Editing a nanobody against a DUF2087 domain-containing protein

The nanobody in this study covers a surface of a DUF2087 domain-containing protein built mostly from loops and a short stretch of strand, where aromatic side chains lie among acidic and basic ones. The structures and binding outcomes described here are all computer predictions, not measurements.

Target sequence: MEIIKFPFDSVAFFERCVRNKTIPRNDFEKQAILMRLIEDFKDDTFYSEQDVDGSIKKYFEDYALLRREFVNFGYMGRDASGAKYWVTKRKLTKEDVSKNTILRRHAKVFGVLDEK

Starting nanobody: QVQLVESGGGLAKPGGSLRLSCVATGTTIRNAALGWYRQAPGKDRELVAEIWNPDITNYADSVKGRFTISRDDAKNAVYLQMSDLKSEDTAVYYCNIQKVRFSGGRRELVNYWGQGTRVTVSS

Backbone model:
């Protein structure tokens, strides 16, 4: 399992996005946002939708979008009813990027998948 | 090895009460989602009640106001207080513990089930 390292200062990037109230459109840049947000959640805990939204809301107005992106990119699981959320991963791997067509395309702009 | 042992089932008359207990060994119920499910003959298993985080509860519409789920973390137990029992409550009742576990480099949902305790409500 090989972990992606961002080719930019992800801490500074997150802080700028929070200050500017913007969520990046590039899916690879979005991973830096999600990876920071997921740090606020515990490994062995179930969260309600309200809990997840409340945590994201501290940083971003469009919390529903980011809650969906947690699930879309595999940082959180969600039961079939959407009642419970839990952390599934905290780090982005090269496998994660290579298996997602759009994410892989966006990541190539940054040169993080320089091998075939 | 995780084991869930249900008890407290049996025969009741309509309007009566029963208290189901489920004691877990081999795991803690702390931070878990805890539930009671039931399966009547010829029907699918259905959620009756659940409790998680730490006092969020959810009940099937058919049992609201009559059944109460509770937990005792010190005894590693979950309970279902059943009141105003009806014939349609006749079923095998199963305890469920749902946890998030680290496995294979990821956090995964794990379910544990008891073997069930029979509740029969008849006049």
């Amino acid at each position: 399992m090989e972990i992606i390292k961002f080719p930019f200062d992800s801490v500074a990037f997150f802080e700028r996005c929070v200050r500017n109230k913007t969520i990046p459109r590039n899916d690879f840049e979005k991973q830096a946002i999600l990876m920071r947000l997921i740090e606020d959640f515990k490994d062995d805990t179930f969260y309600s939708e309200q809990d997840v939204d409340g945590s994201i809301k501290k940083y971003f107005e469009d919390y529903a979008l980011l809650r969906r992106e947690f699930v879309n990119f595999g940082y959180m699981g969600r039961d079939a009813s959407g009642a419970k959320y839990w952390v599934t991963k905290r780090k982005l791997t090269k496998e994660d990027v290579s298996k997602n067509t759009i994410l892989r395309r966006h990541a190539k702009v940054f040169g993080v998948l320089d091998e075939k | 090895q995780v084991q869930l042992v249900e008890s407290g089932g049996g025969l009741a008359k309509p309007g009566g009460s029963l208290r189901l207990s489920c004691v877990a060994t081999g795991t803690t119920i702390r931070n878990a989602a805890l539930g009671w499910y039931r399966q009547a003959p010829g029907k699918d298993r259905e959620l009756v009640a659940e409790i998680w985080n730490p006092d969020i509860t959810n009940y099937a519409d058919s049992v609201k106001g009559r059944f109460t789920i509770s937990r005792d973390d010190a005894k590693n137990a979950v309970y279902l207080q059943m009141s105003d029992l009806k014939s349609e409550d006749t079923a095998v009742y199963y305890c469920n513990i749902q946890k998030v576990r680290f496995s294979g480099g990821r956090r995964e949902l794990v379910n544990y089930w008891g073997q069930g305790t029979r509740v029969t409500v008849s006049s």

Residues are numbered sequentially along each chain, without an antibody numbering scheme. Each design is compared with the baseline, the best design up to that point.

The first design puts tyrosine in place of Arg107 in the binder's CDR3 loop. The arginine forms a salt bridge with target Asp43 and a backbone hydrogen bond with Thr88, and lies against Val87 and the like-charged Arg90. The design is predicted to bind more tightly and becomes the baseline. Tyrosine keeps the backbone bond and the Val87 contact, and hydrogen-bonds to Asp43. It probably helps by engaging the aspartate without bringing a positive charge close to Arg90.

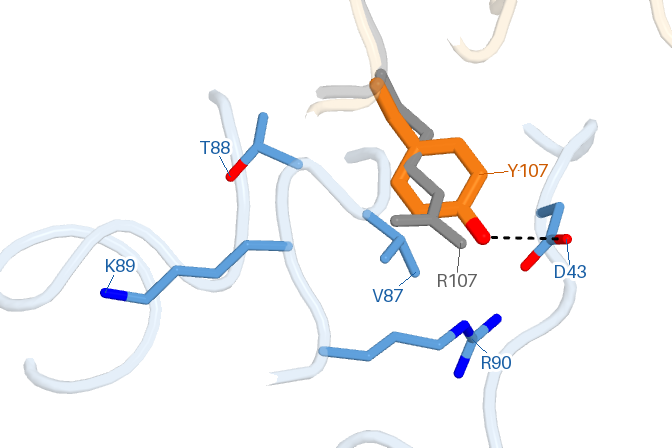
Tyrosine (orange) in place of binder Arg107 (gray), with target Asp43, Val87, Thr88 and Arg90 in blue. The close-ups each come from a single predicted structure, whose polar contacts are dashed; a bond that most other predictions lack is treated as absent in the text.

The next design has leucine in place of Arg106, a CDR3 residue that pairs with target Asp96 while touching the positive Lys89. Predicted binding is about the same, so arginine stays. Leucine finds no lasting contact, and binder Tyr107 loses its backbone bond to Thr88, although new contacts appear elsewhere. Removing an attraction and a repulsion together may roughly cancel out.

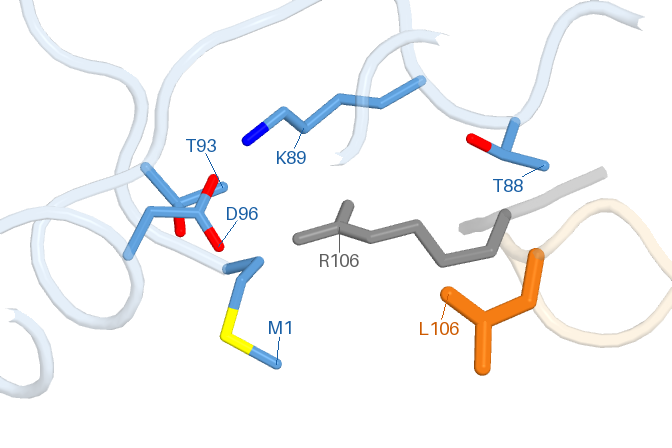
Leucine in place of binder Arg106, with target Lys89 and Asp96.

Threonine now goes in place of Asn53 in CDR2, and phenylalanine in place of Leu109 in CDR3. The asparagine hydrogen-bonds to target Asp51, and the leucine rests against target Phe46 and Trp86. The pair ranks worse and is dropped. Threonine makes no steady contact, phenylalanine meets the same rings as leucine, and the backbone bond between binder Tyr107 and target Thr88 is lost. The larger ring may shift CDR3, but either edit could be responsible.

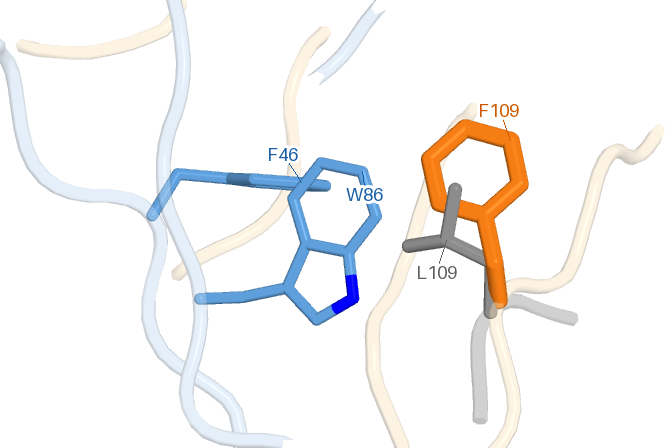
Phenylalanine in place of binder Leu109, with target Phe46 and Trp86.

Another design combines leucine in place of Gln98 with proline in place of Leu109, both in CDR3. The glutamine only grazes target Phe46 and Lys84, while Leu109 contacts Phe46 and Trp86. These edits are predicted to stabilize the complex, and both are carried forward. Leu98 settles against Phe46, and Pro109 retains both aromatic contacts. Leucine plausibly suits the nonpolar ring better than an amide does, and proline may stiffen the loop, though their contributions cannot be separated.

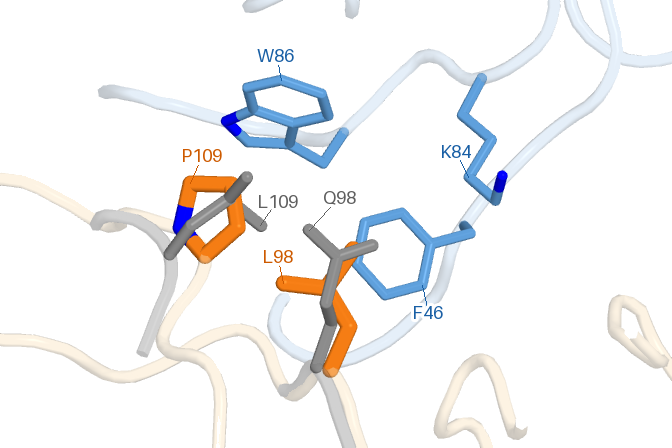
Leucine in place of binder Gln98 and proline in place of Leu109, with target Phe46, Lys84 and Trp86.

Glycine in place of Glu108 removes a CDR3 side chain from a position that just brushes target Trp86. The ranking hardly moves, and the baseline stands. Glycine is equally peripheral, while binder Arg106 is seen near both target Asp96 and Lys89. The glutamate appears to contribute little.

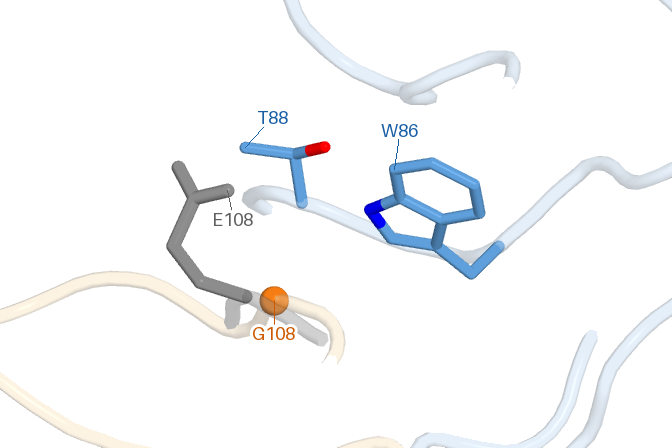
Glycine in place of binder Glu108, with target Trp86 and Thr88.

Glycine in place of Glu108 is then paired with valine in place of Arg101, a CDR3 residue with no regular partner on the target. Predicted binding is essentially unchanged, and neither edit is kept. Valine finds no partner either and glycine remains at the fringe, suggesting that neither charge matters much to the interface.

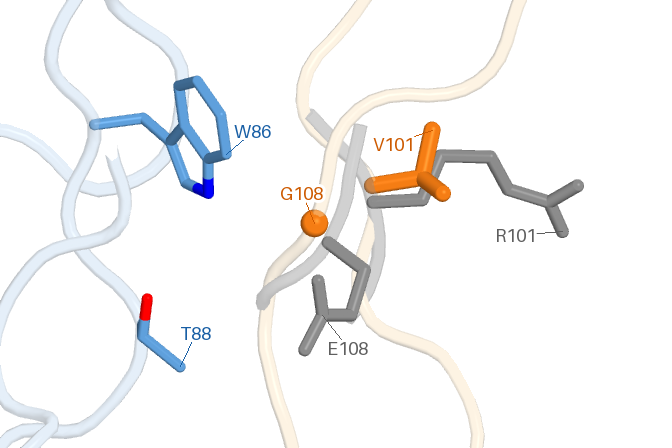
Valine in place of binder Arg101 and glycine in place of Glu108, with target Trp86 and Thr88.

Also in CDR3, isoleucine goes in place of Val100 and alanine in place of Phe102. The valine sits against target Asp44, Phe46 and Trp86, whereas the phenylalanine has no persistent contact. This design ranks better, and both edits join the baseline. Isoleucine holds the valine's contacts and also reaches Thr45, while alanine stays clear of the target. An extra carbon on the same beta-branched frame probably fills the site more fully, although removing the ring at 102 could also contribute.

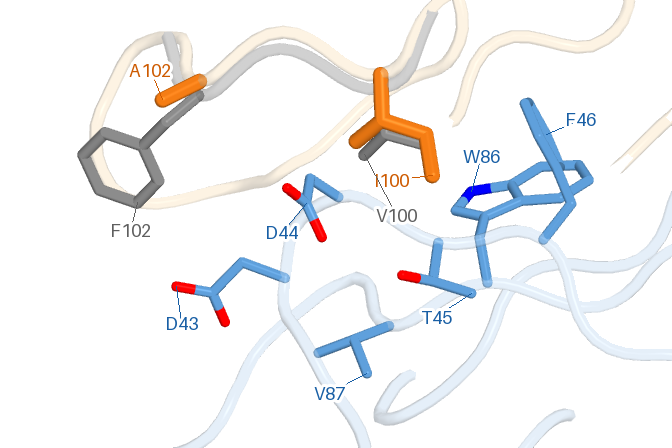
Isoleucine in place of binder Val100 and alanine in place of Phe102, with target Asp44, Thr45, Phe46 and Trp86.

In CDR1, arginine in place of Asn31 changes a residue that touches and hydrogen-bonds to target Asp44. The complex is predicted to be about as stable as before, so asparagine remains. Arginine forms a salt bridge with the same aspartate. The cost of desolvating and ordering a long charged side chain may offset the added attraction.

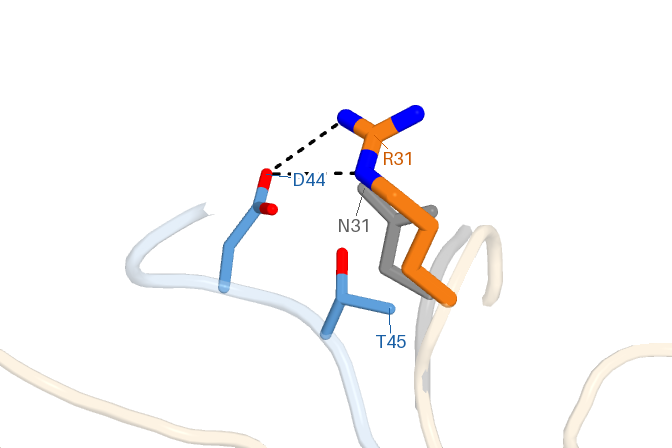
Arginine in place of binder Asn31, with target Asp44 and Thr45.

The next design has leucine in place of Ile100 and aspartate in place of Glu108. The isoleucine contacts target Asp44, Thr45, Phe46 and Trp86, and the glutamate skims Trp86 and Thr88. It is predicted to bind far more weakly and is discarded. Both new residues keep those neighbors, but binder Tyr107 loses target Val87 and binder Pro109 loses Phe46. Since position 108 tolerates glycine, the likelier cause is leucine, whose branch lies farther from the backbone and may displace the rest of the loop. A role for aspartate is not excluded.

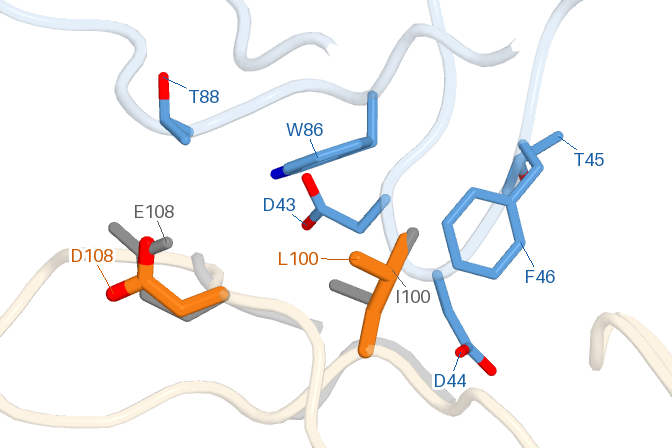
Leucine in place of binder Ile100 and aspartate in place of Glu108, with target Asp44, Thr45, Phe46, Trp86 and Thr88.

Glycine in place of Asn53 alters a CDR2 residue that, in this baseline, makes only glancing contact with target Phe46. The design ranks level with the baseline and is not adopted. Glycine has no stable contact, so the asparagine side chain seems dispensable here.

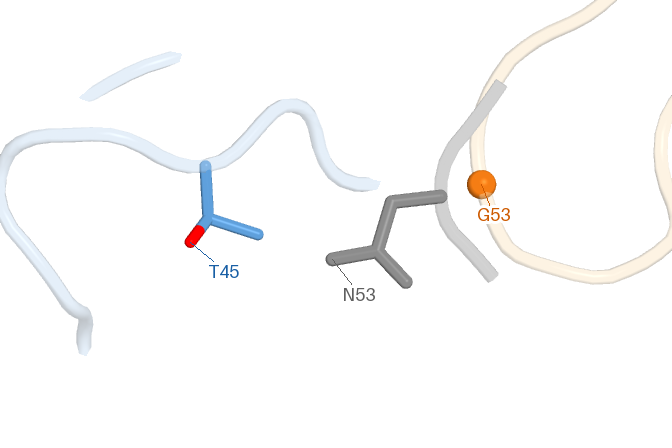
Glycine in place of binder Asn53, with target Thr45.

Histidine in place of the lightly engaged Asn53 comes next, with isoleucine in place of Pro54, which has no consistent target contact. There is little change in predicted binding, and the baseline is retained. Histidine touches and hydrogen-bonds to target Asp51, while isoleucine gains no partner. The new bond may do no more than replace one with water.

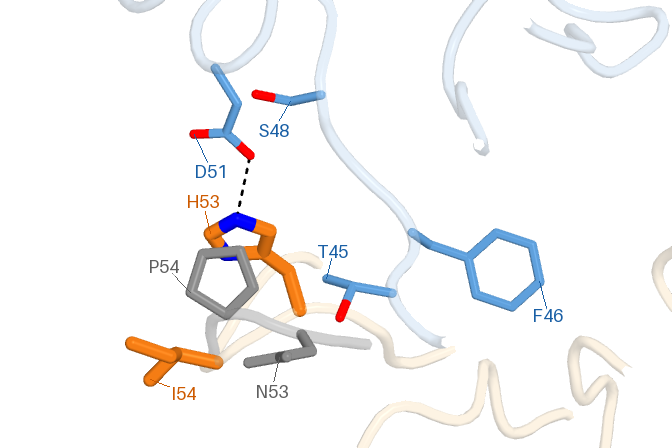
Histidine in place of binder Asn53 and isoleucine in place of Pro54, with target Phe46, Ser48 and Asp51.

Serine in place of Asn53 is combined with tyrosine in place of Leu98. Both old residues meet target Phe46, the asparagine only faintly. The result ranks about the same, and neither edit goes forward. Serine brushes Thr45 and Phe46, and tyrosine lies against Phe46 and Lys84. Position 98 can apparently hold this ring, at least alongside Ser53, without profiting from the added contact.

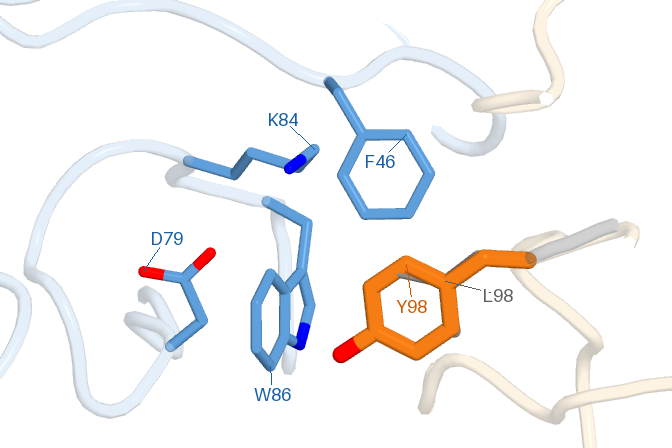
Tyrosine in place of binder Leu98, with target Phe46, Asp79, Lys84 and Trp86.

Another design places serine in place of Asn31, the hydrogen-bond partner of target Asp44, and phenylalanine in place of Ile100, which spans target Asp44 to Phe46 and Trp86. It is predicted to destabilize the complex greatly and is set aside. Serine loses the hydrogen bond. Phenylalanine keeps the isoleucine's neighbors, but binder Tyr107 parts from Val87 and Thr88, backbone bond included. As with leucine, a different shape at 100 may unseat the loop, though the serine could share the blame.

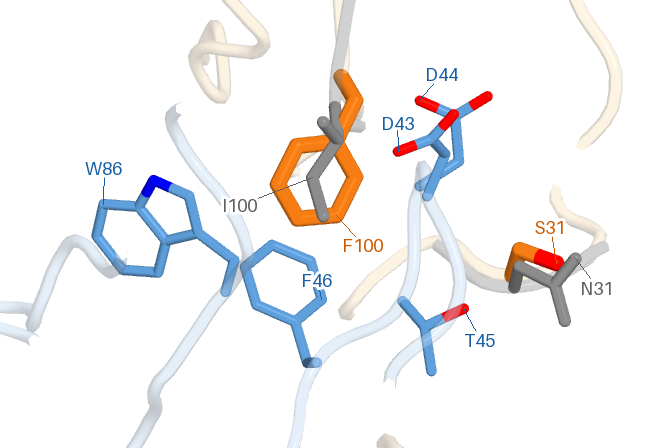
Serine in place of binder Asn31 and phenylalanine in place of Ile100, with target Asp44, Thr45, Phe46 and Trp86.

Threonine in place of Trp52 exchanges a CDR2 ring that stretches across target Phe46, Tyr47, Ser48, Ala83 and Lys84. Weaker binding is predicted, so tryptophan stays. Threonine reaches only Lys84, and is presumably too small to bridge the two target loops as the broad indole does.

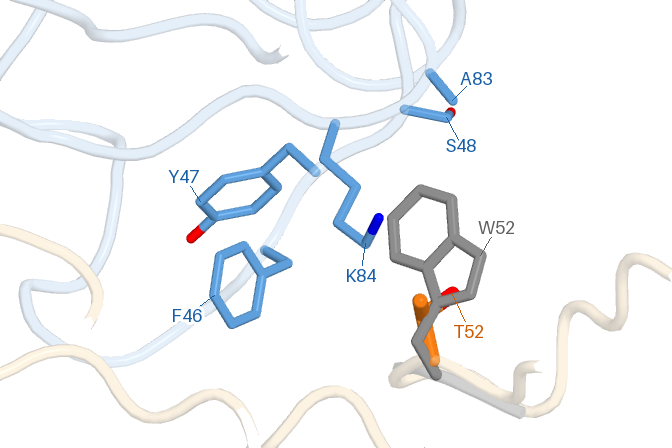
Threonine in place of binder Trp52, with target Phe46, Tyr47, Ser48, Ala83 and Lys84.

Phenylalanine in place of Leu98 is a single edit to a side chain that leans on target Phe46. It ranks far worse, and leucine is kept. The ring contacts Phe46, Lys84 and Trp86, but binder Ile100 loses Thr45 and binder Pro109 loses Phe46. It may gain its contacts at its neighbors' expense. Size alone cannot be the reason, because tyrosine is tolerated alongside Ser53; that ring does not engage Trp86 and may sit differently.

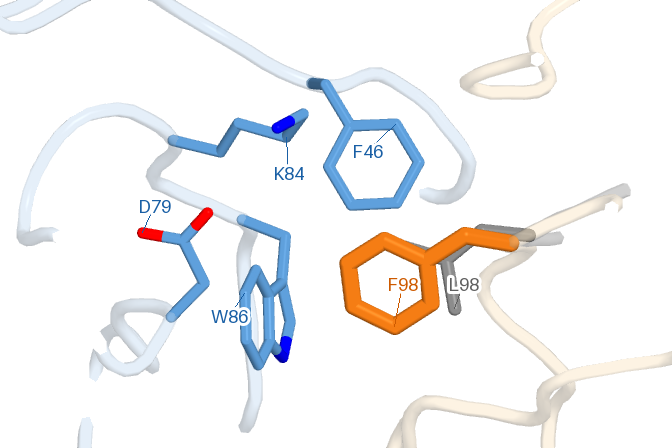
Phenylalanine in place of binder Leu98, with target Phe46, Asp79, Lys84 and Trp86.

Phenylalanine in place of Leu98, beside target Phe46, is also paired with glutamine in place of Pro54, which lies outside the steady contacts. This design is predicted to bind much more weakly, leaving the baseline as it is. Glutamine finds no partner, and the ring again meets Phe46 and Trp86, while binder Asn31 and Ile100 both lose target Asp44. Given its effect alone, phenylalanine is the probable cause.

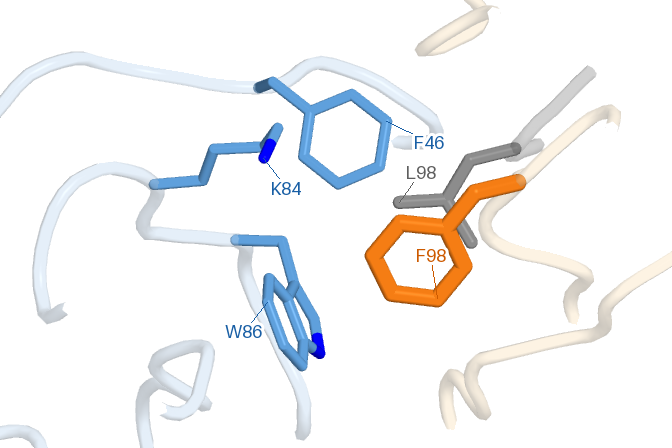
Phenylalanine in place of binder Leu98, with target Phe46, Lys84 and Trp86.

The best design overall carries Leu98, Ile100, Ala102, Tyr107 and Pro109. It ranks far better than the starting nanobody, and its interface is predicted with confidence.

Its sequence: QVQLVESGGGLAKPGGSLRLSCVATGTTIRNAALGWYRQAPGKDRELVAEIWNPDITNYADSVKGRFTISRDDAKNAVYLQMSDLKSEDTAVYYCNILKIRASGGRYEPVNYWGQGTRVTVSS

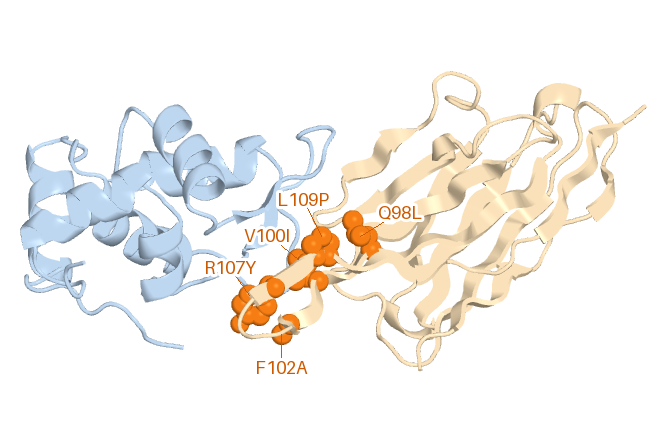
The whole complex, with the target in pale blue, the binder in pale orange and the side chains that differ from the start as orange spheres.

The predictions favor a binder that surrounds target Phe46 and Trp86 with closely fitting nonpolar side chains: a broad tryptophan at 52, leucine at 98, beta-branched isoleucine at 100 and a compact proline at 109. At 107 they favor a neutral tyrosine that hydrogen-bonds to target Asp43 and preserves the backbone bond to Thr88. Around this core, binder Asn31 bonds to target Asp44, while the unedited Ala33 touches Phe46 and Lys84 and Glu50 pairs with Lys84.

Binder positions 53, 54, 101, 106 and 108 each accept some change with little predicted effect, and new polar contacts from 31 or 53 bring no clear gain. The predictions argue against a positive charge at 107, a small residue at 52 and phenylalanine at 98. Less certainly, because these edits come in pairs, they also disfavor leucine or phenylalanine at 100 and phenylalanine at 109, where a side chain can keep its own contacts while its neighbors lose theirs.